Designing a nanobody against a homing endonuclease

The surface this nanobody covers is a set of beta strands and adjoining loops, where positively charged side chains lie beside exposed aromatic rings. It belongs to a homing endonuclease from an unclassified Caudoviricetes virus. All structures and binding effects described here come from computed predictions, and none has been measured.

Target sequence: MQSHSDIKQFIYGGKAIFTLRSRKTSTRYTFKVKKKSDECFFVSYLVGPGHYEYIGTIMGRRGQRFFRTTSKSKVTMESTPVKAFKWSLDQFECGHLPADLEFFHEGRCAKCARPLTVPESIKTGFGPECAKSRYACN

Starting nanobody: QVQLVETGGGLVQPGGSLKLSCAASGSSFGLNDSGWYRQAPGKQRELVATMIGRSAIISEDSVKGRFTISRDNAKNTVYLQMNSLKPEDTAVYYCNAEFEGNDGVDYWGQGTQVTVSS

In silico complex, binder last:
């Protein structure tokens, strides 16, 4: 995935698991974005093997989505993974993929979270059946 | 073979209480995200309450103060205590759970009917 549009399609796919990494520092954080509705997505970050901690919620309509921590977050906007996520999402929503920001999926479909096993699906981030509906954000 | 089995549904009068249980089996890992959804006839399935990871609890506004989600990690069991039940709570209630070590993949129970009627 190499465009902000492809990245957003993945992030909003329903059950996205992905990693953001700096090309300059190699600092990386892994996130899980789970869809509740078209206007609400729950965001967690990986704090240990298989363990995610809720950090906040993506809100807003398509094309105007934004991330905020909520009263249920165990972290604040001062937390480094939270700042990295919010900054990255804001860049993607503004139509920009920063040159030093890398995006990787974790080998699972953005919609159903099942393992991706064929080269075309690994490239797109969606399994064959899920790829048919991934363009809902167009 | 992961299996989620809901129990505790039934017929209850308005104002009454029920406690739902969802027992998980067939996984060597503990529960991750887990919670309860419901589907009334002719409506889409909706979130009732969920526990994200081991700590964050998110409930829908319509059930806040009346429904409490909890879980017993030693038994891999999720509970929903439902108090002050209303006719509009009538639905099939479904357990949903993810397990540690299989991130993002979730499982559904077959559902238990809750009917609130005078």
């Amino acid at each position: 995935m190499q465009s902000h549009s492809d990245i957003k399609q993945f992030i909003y796919g329903g059950k996205a698991i992905f990693t953001l990494r700096s090309r300059k520092t190699s600092t990386r954080y892994t996130f899980k974005v789970k869809k509740k509705s078209d206007e609400c997505f729950f965001v967690s970050y990986l704090v240990g093997p298989g363990h995610y901690e809720y950090i906040g919620t993506i809100m807003g309509r398509r094309g105007q989505r934004f991330f905020r921590t909520t009263s249920k977050s165990k972290v604040t906007m001062e937390s480094t993974p939270v700042k990295a996520f919010k900054w990255s999402l804001d860049q993607f929503e503004c139509g920009h993929l920063p040159a030093d920001l890398e995006f990787f999926h974790e080998g699972r479909c953005a919609k159903c979270a099942r393992p991706l096993t064929v080269p075309e699906s690994i490239k797109t981030g969606f399994g064959p059946e899920c790829a048919k509906s991934r363009y809902a954000c167009n | 073979q992961v299996q989620l089995v809901e129990t505790g549904g039934g017929l209850v009068q308005p104002g009454g209480s029920l406690k739902l249980s969802c027992a998980a089996s067939g996984s060597s890992f503990g529960l991750n995200d887990s919670g309860w959804y419901r589907q009334a006839p002719g409506k889409q399935r909706e979130l009732v309450a969920t526990m994200i990871g081991r700590s964050a609890i998110i409930s829908e506004d319509s059930v806040k103060g009346r429904f409490t989600i909890s879980r017993d990690n030693a038994k891999n069991t999720v509970y929903l205590q439902m108090n002050s039940l209303k006719p509009e709570d009538t639905a099939v209630y479904y357990c949903n759970a993810e397990f540690e070590g299989n991130d993002g993949v979730d499982y559904w129970g077959q559902g238990t009917q809750v009917t609130v009627s005078s």

Numbering runs sequentially along each chain, with no antibody scheme. In the starting model, binder D33 and E98 form salt bridges with target K32 and K34, binder E60 with target K36, and binder D106 with target K15. Of the three binding loops, CDR2 covers target F42 and Y54, while CDR1 and CDR3 meet target G50 to Y52. Each candidate is made from, and compared with, the best design so far, called the template.

What happens with N32L in CDR1 and A56M in CDR2? Predicted affinity is much lower. In the template, binder N32 hydrogen-bonds to the backbone of target G50, and binder A56 rests against target Y54. Leucine's side chain cannot make that bond, and methionine may crowd the ring, but the candidate has no reliable bound model and neither swap can be singled out.

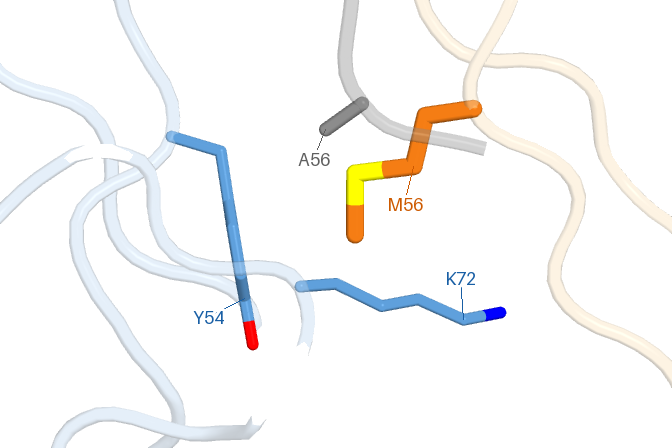
A56M near target Y54 and K72, with the old side chain gray, the new one orange and target residues blue. The close-ups each come from a single predicted structure, whose polar contacts are dashed; the text goes by what most predictions agree on, which may be fewer bonds.

How does N32L fare alongside D103F in CDR3? This pair lowers predicted affinity. Binder D103 lies against target Y52 and hydrogen-bonds to it, so both swaps replace a hydrogen-bonding side chain with a nonpolar one. That may be the cost, although where the new side chains settle is uncertain.

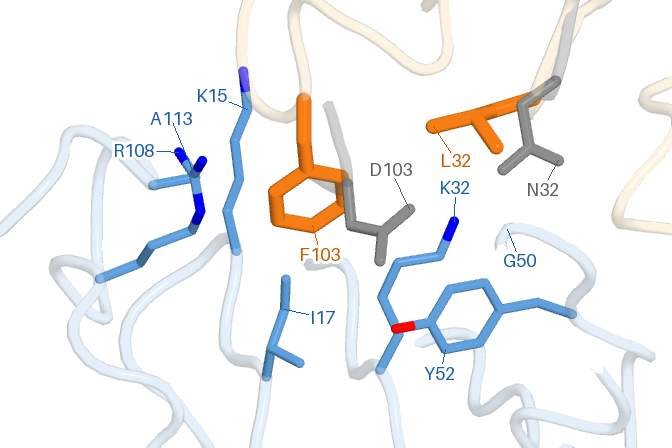
D103F and N32L among target K15, I17, K32, G50, Y52, R108 and A113.

What follows from D33N in CDR1 together with D103P? The candidate has far lower predicted affinity. Asparagine lacks the charge that pairs binder D33 with target K32 and K34, while proline restricts the CDR3 backbone beside target Y52. Either could be responsible, and the complex is too uncertain to show new contacts.

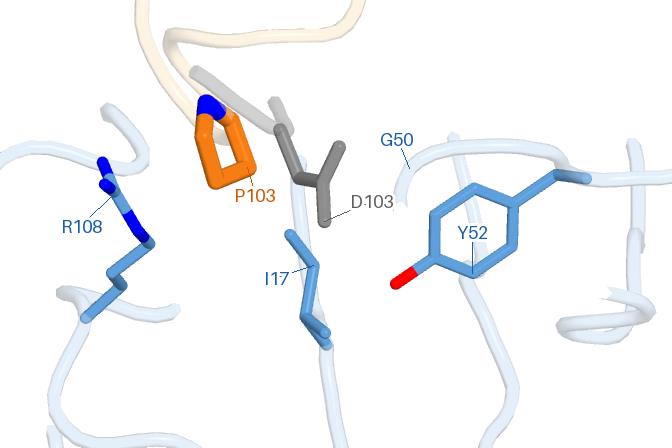
D103P laid onto the template's pose, with target I17, G50, Y52 and R108.

What does E98D in CDR3 do? Predicted affinity is lower. Binder E98 bridges to target K32 and K34, and aspartate offers the same charge on a side chain one carbon shorter. No dependable placement emerges, but the result suggests that reach matters here as well as charge.

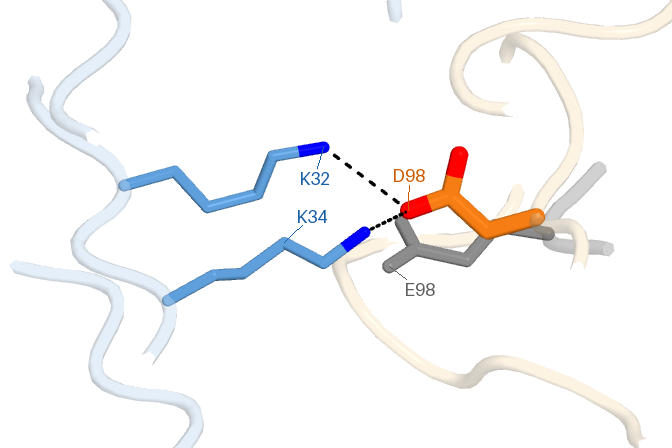
E98D beside target K32 and K34.

How does N102Y in CDR3 compare with the template? It comes out lower in predicted affinity. Binder N102 only grazes target R108. A tyrosine ring can stack with arginine in principle, but this candidate cannot be placed with confidence, and so slight an original contact does not explain the loss.

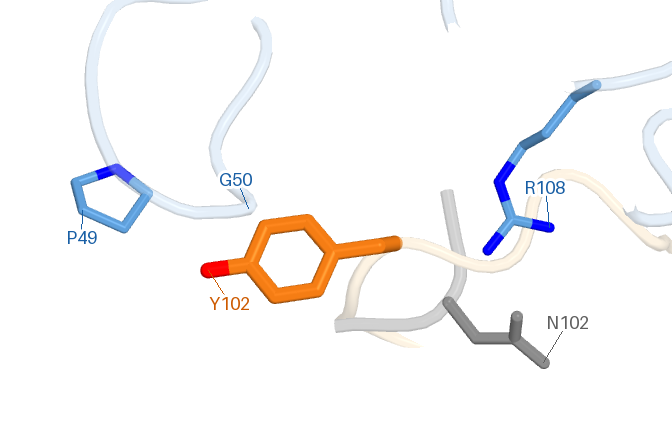
N102Y with target P49, G50 and R108.

What does D103F do alone? Predicted affinity is much lower. Phenylalanine gives up the hydrogen bond to target Y52 and may be too bulky for the site, though its position is unresolved. The drop is larger than when N32L accompanies it, a difference the contacts do not account for.

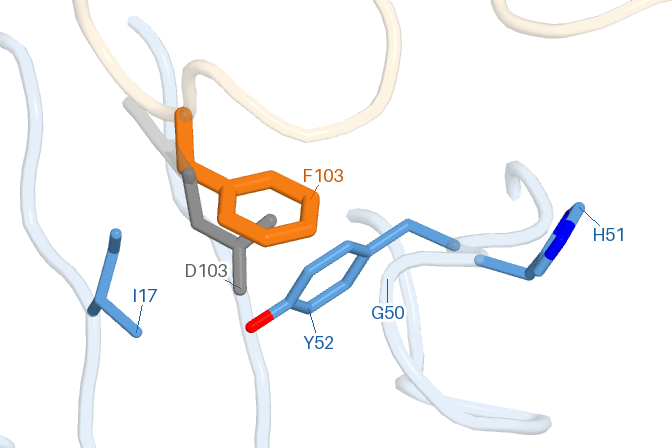
D103F near target I17, G50, H51 and Y52.

What is the effect of V105E in CDR3? The swap lowers predicted affinity. Binder V105 makes a nonpolar contact with target A113. Glutamate's contacts cannot be read reliably, but an alanine's methyl group would offer a charged side chain little in return for lost water.

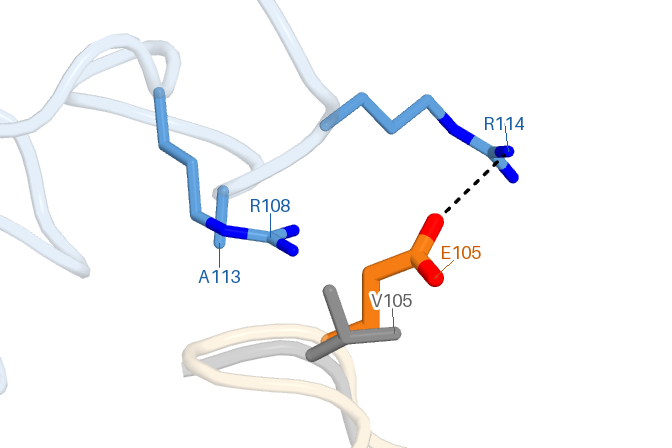
V105E with target R108, A113 and R114.

And E100L, also in CDR3? Lower predicted affinity follows. Binder E100 both leans on target H51 and hydrogen-bonds to it. Leucine could supply only the packing, so the polar interaction may matter, although there is no trustworthy model of the new complex.

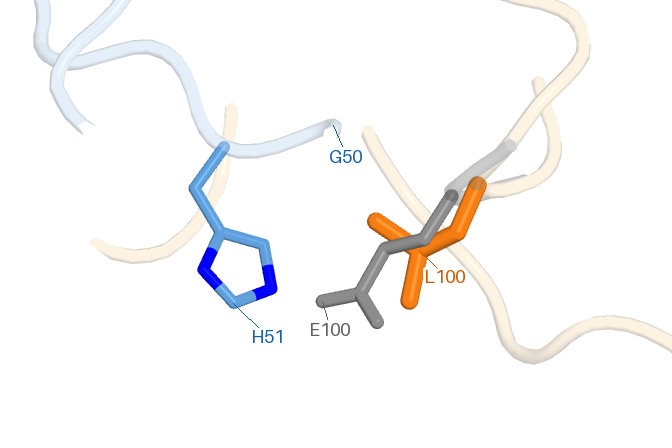
E100L next to target G50 and H51.

What comes of V105I? Predicted affinity is about the same, and the template is kept. Isoleucine sits against target A113 just as valine does. Set beside the glutamate result, this suggests that the position suits a nonpolar side chain but gains nothing from one extra carbon.

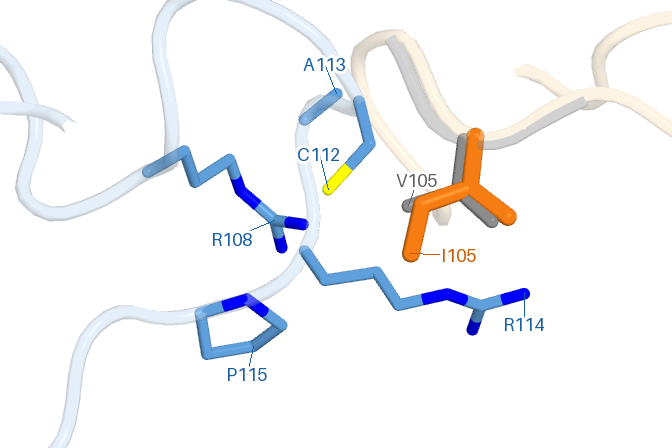
V105I among target R108, C112, A113, R114 and P115.

How does the design respond to D106W in CDR3? Its predicted affinity is far lower. Binder D106 forms a salt bridge with target K15, which tryptophan cannot do. With no convincing bound arrangement for the candidate, lost charge and added bulk both remain possible causes.

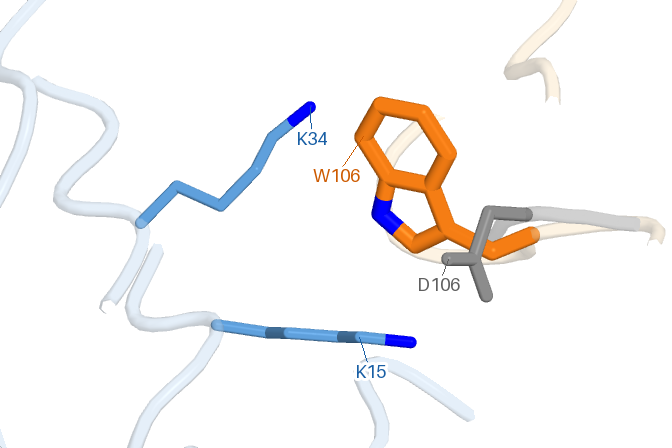
D106W laid onto the template's pose, with target K15 and K34.

What about E98F and N102Q together in CDR3? They give much lower predicted affinity. Phenylalanine removes the acid that pairs with target K32 and K34, while glutamine lengthens a side chain that just brushes target R108. The lost salt bridges seem the likelier cause, but the swaps are not separated and the new contacts are unknown.

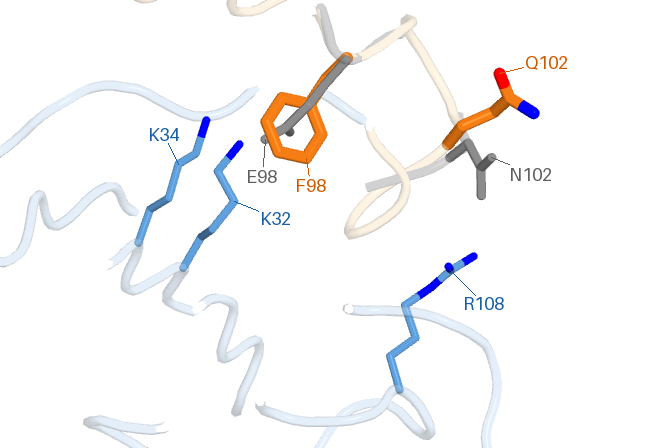
E98F and N102Q laid onto the template's pose, with target K32, K34 and R108.

Where does T50I in CDR2, paired with D106N, leave the design? Predicted affinity is lower. Binder T50 has only a glancing contact with target F42. Asparagine keeps roughly the size of binder D106 but drops the charge facing target K15. This fits a need for that salt bridge, though T50I may contribute and the binding geometry is unsettled.

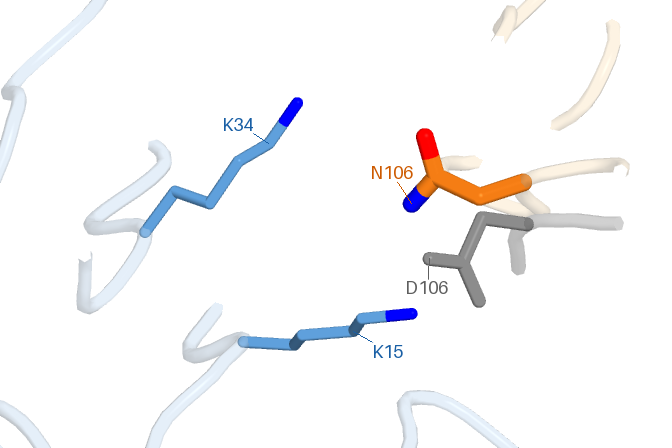
D106N beside target K15 and K34.

What happens when D103S accompanies V105I? Predicted affinity is essentially unchanged, so neither swap is adopted. Binder I105 keeps the contact with target A113. Serine loses the aspartate's hydrogen bond and packing with target Y52, and only skims target I17, G50, Y52, R108 and A113. That bond therefore looks dispensable, which points to bulk as the trouble with phenylalanine.

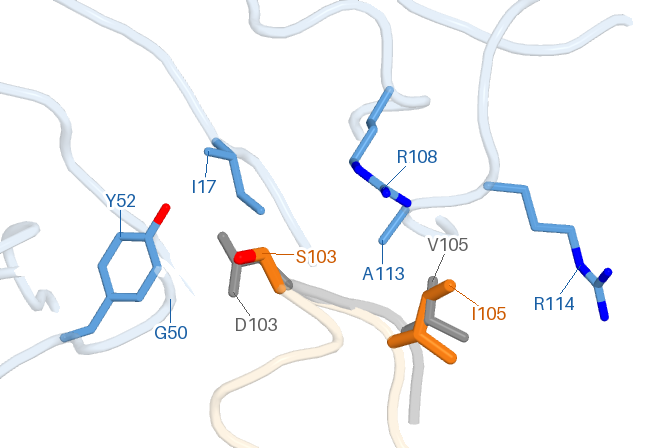
D103S and V105I with target I17, G50, Y52, R108, A113 and R114.

How does S55D in CDR2 fare? The candidate's predicted affinity is lower. Binder S55 scarcely reaches target K74. An acid near a lysine might form a salt bridge, but no reliable model shows one, and the contacts leave this loss unexplained.

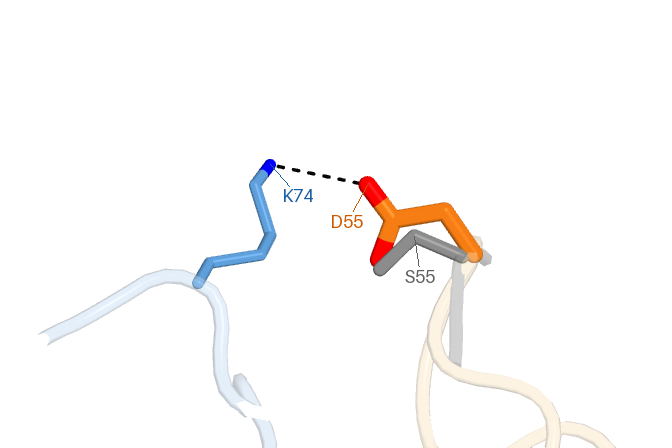
S55D near target K74.

What does I58F in CDR2 do? Predicted affinity is much higher, and this candidate becomes the template. Binder I58 lies against target F42 and Y54. Phenylalanine keeps both contacts and also reaches target K72, while elsewhere binder E100 gains packing against target G50. The broad ring probably covers this aromatic patch more fully, and a lysine's long hydrocarbon stem can extend such a surface.

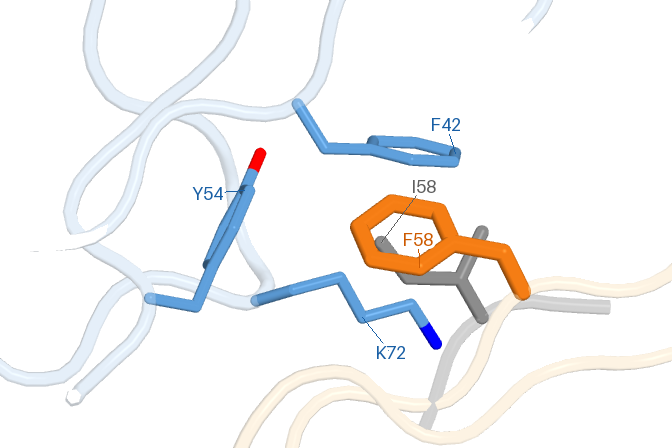
I58F with target F42, Y54 and K72.

What results from the neighbouring CDR3 swaps D103G and G104H? Predicted affinity is higher, and both join I58F in the template. Binder position 103 gives up its packing on target Y52, with glycine only brushing target I17 and K32. Binder G104 makes faint contact with target K15, I17 and A113, whereas histidine nestles against target I17, E106 and R108 and hydrogen-bonds to that glutamate.

Other contacts shift too. Binder N32 now packs against target Y52 and hydrogen-bonds to its backbone, the backbone of binder R54 bonds to target E53, and binder E100 loses its packing on target G50. Glycine's flexibility may help seat a ring that can both pack and donate a hydrogen bond, but the gain can be credited only to the pair.

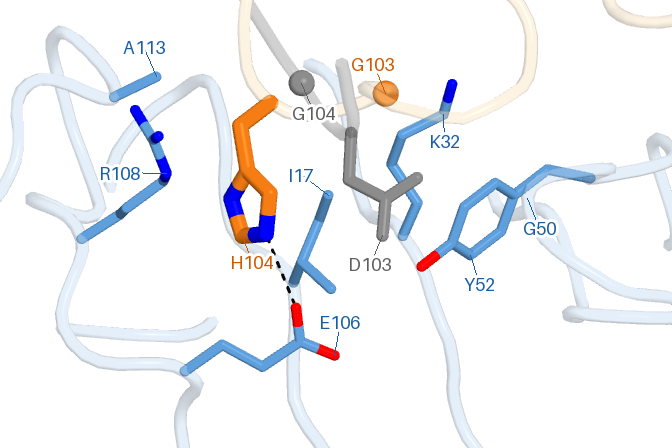
G104H and D103G among target I17, K32, G50, Y52, E106, R108 and A113.

What is the effect of S55P in CDR2? It makes predicted affinity far lower. Serine's light touch on target K74 gives way to a proline with no consistent target contact. Further off, binder N32 loses its hydrogen bond and packing with target Y52, and binder E98 its packing on target K34. Proline may reshape CDR2 and shift the other loops. Since aspartate also fares poorly here, serine may matter mainly for loop shape.

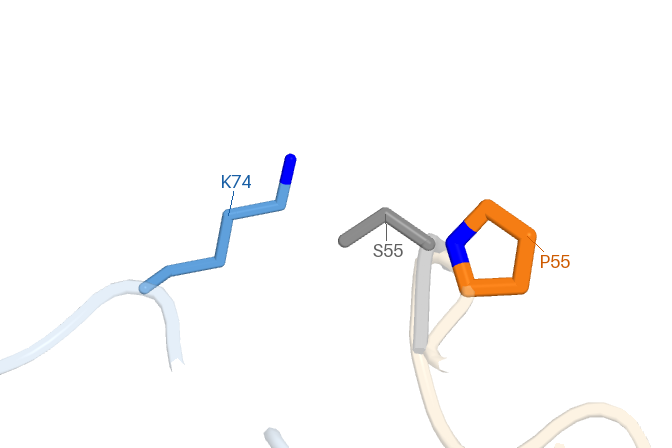
S55P near target K74.

How do R54Y in CDR2 and N102D in CDR3 fare together? Predicted affinity is much lower. Binder R54 lies along target H51 and E53, hydrogen-bonding to the histidine and, through its own backbone, to the glutamate. Binder N102 is in marginal contact with target R108. A rigid, neutral tyrosine may not reproduce the arginine's fit, but the candidate's placement is doubtful and N102D could share the blame.

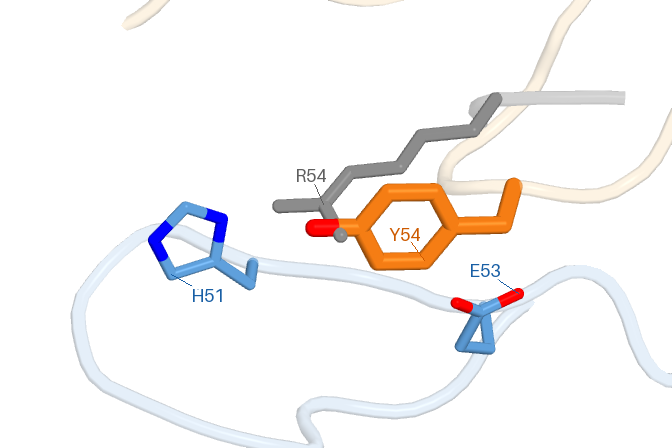
R54Y beside target H51 and E53.

The best design overall carries I58F, D103G and G104H. Its interface is modelled with confidence, and its predicted affinity is much higher than that of the starting nanobody.

Final sequence: QVQLVETGGGLVQPGGSLKLSCAASGSSFGLNDSGWYRQAPGKQRELVATMIGRSAIFSEDSVKGRFTISRDNAKNTVYLQMNSLKPEDTAVYYCNAEFEGNGHVDYWGQGTQVTVSS

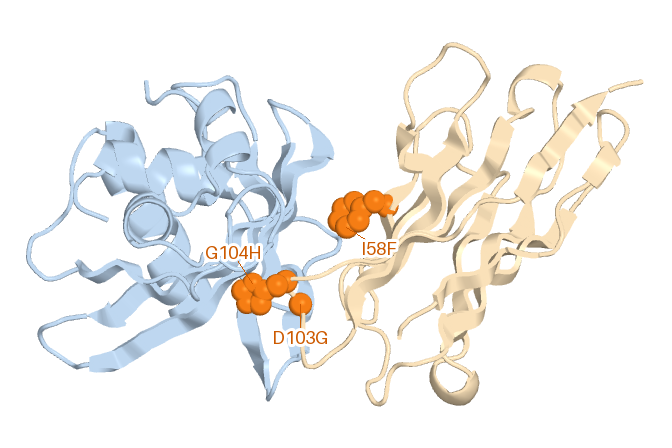
The whole final complex, with the target pale blue, the binder pale orange and the side chains that differ from the start as orange spheres.

The predictions favor a binder that meets this target's lysines with acids: binder D33 and a full-length E98 facing target K32 and K34, and binder D106 facing target K15. Over target F42 and Y54 they favor nonpolar cover, above all an aromatic ring at binder position 58, with binder I52 and A56 alongside. In CDR3 they favor glycine at 103 together with histidine at 104, which engages target I17, E106 and R108. Polar binder residues N32, R54 and E100 hold the stretch from target H51 to E53, and backbone hydrogen bonds link binder I57 to target K72 and binder G101 to target G50.

The same predictions favor keeping serine at binder position 55 and valine or isoleucine at 105. They argue against neutralizing the acids at 33, 98 and 106, although that evidence comes from paired or bulky swaps. They also disfavor shortening binder E98, replacing binder E100 with leucine, and putting large aromatic side chains at binder positions 102, 103 or 106.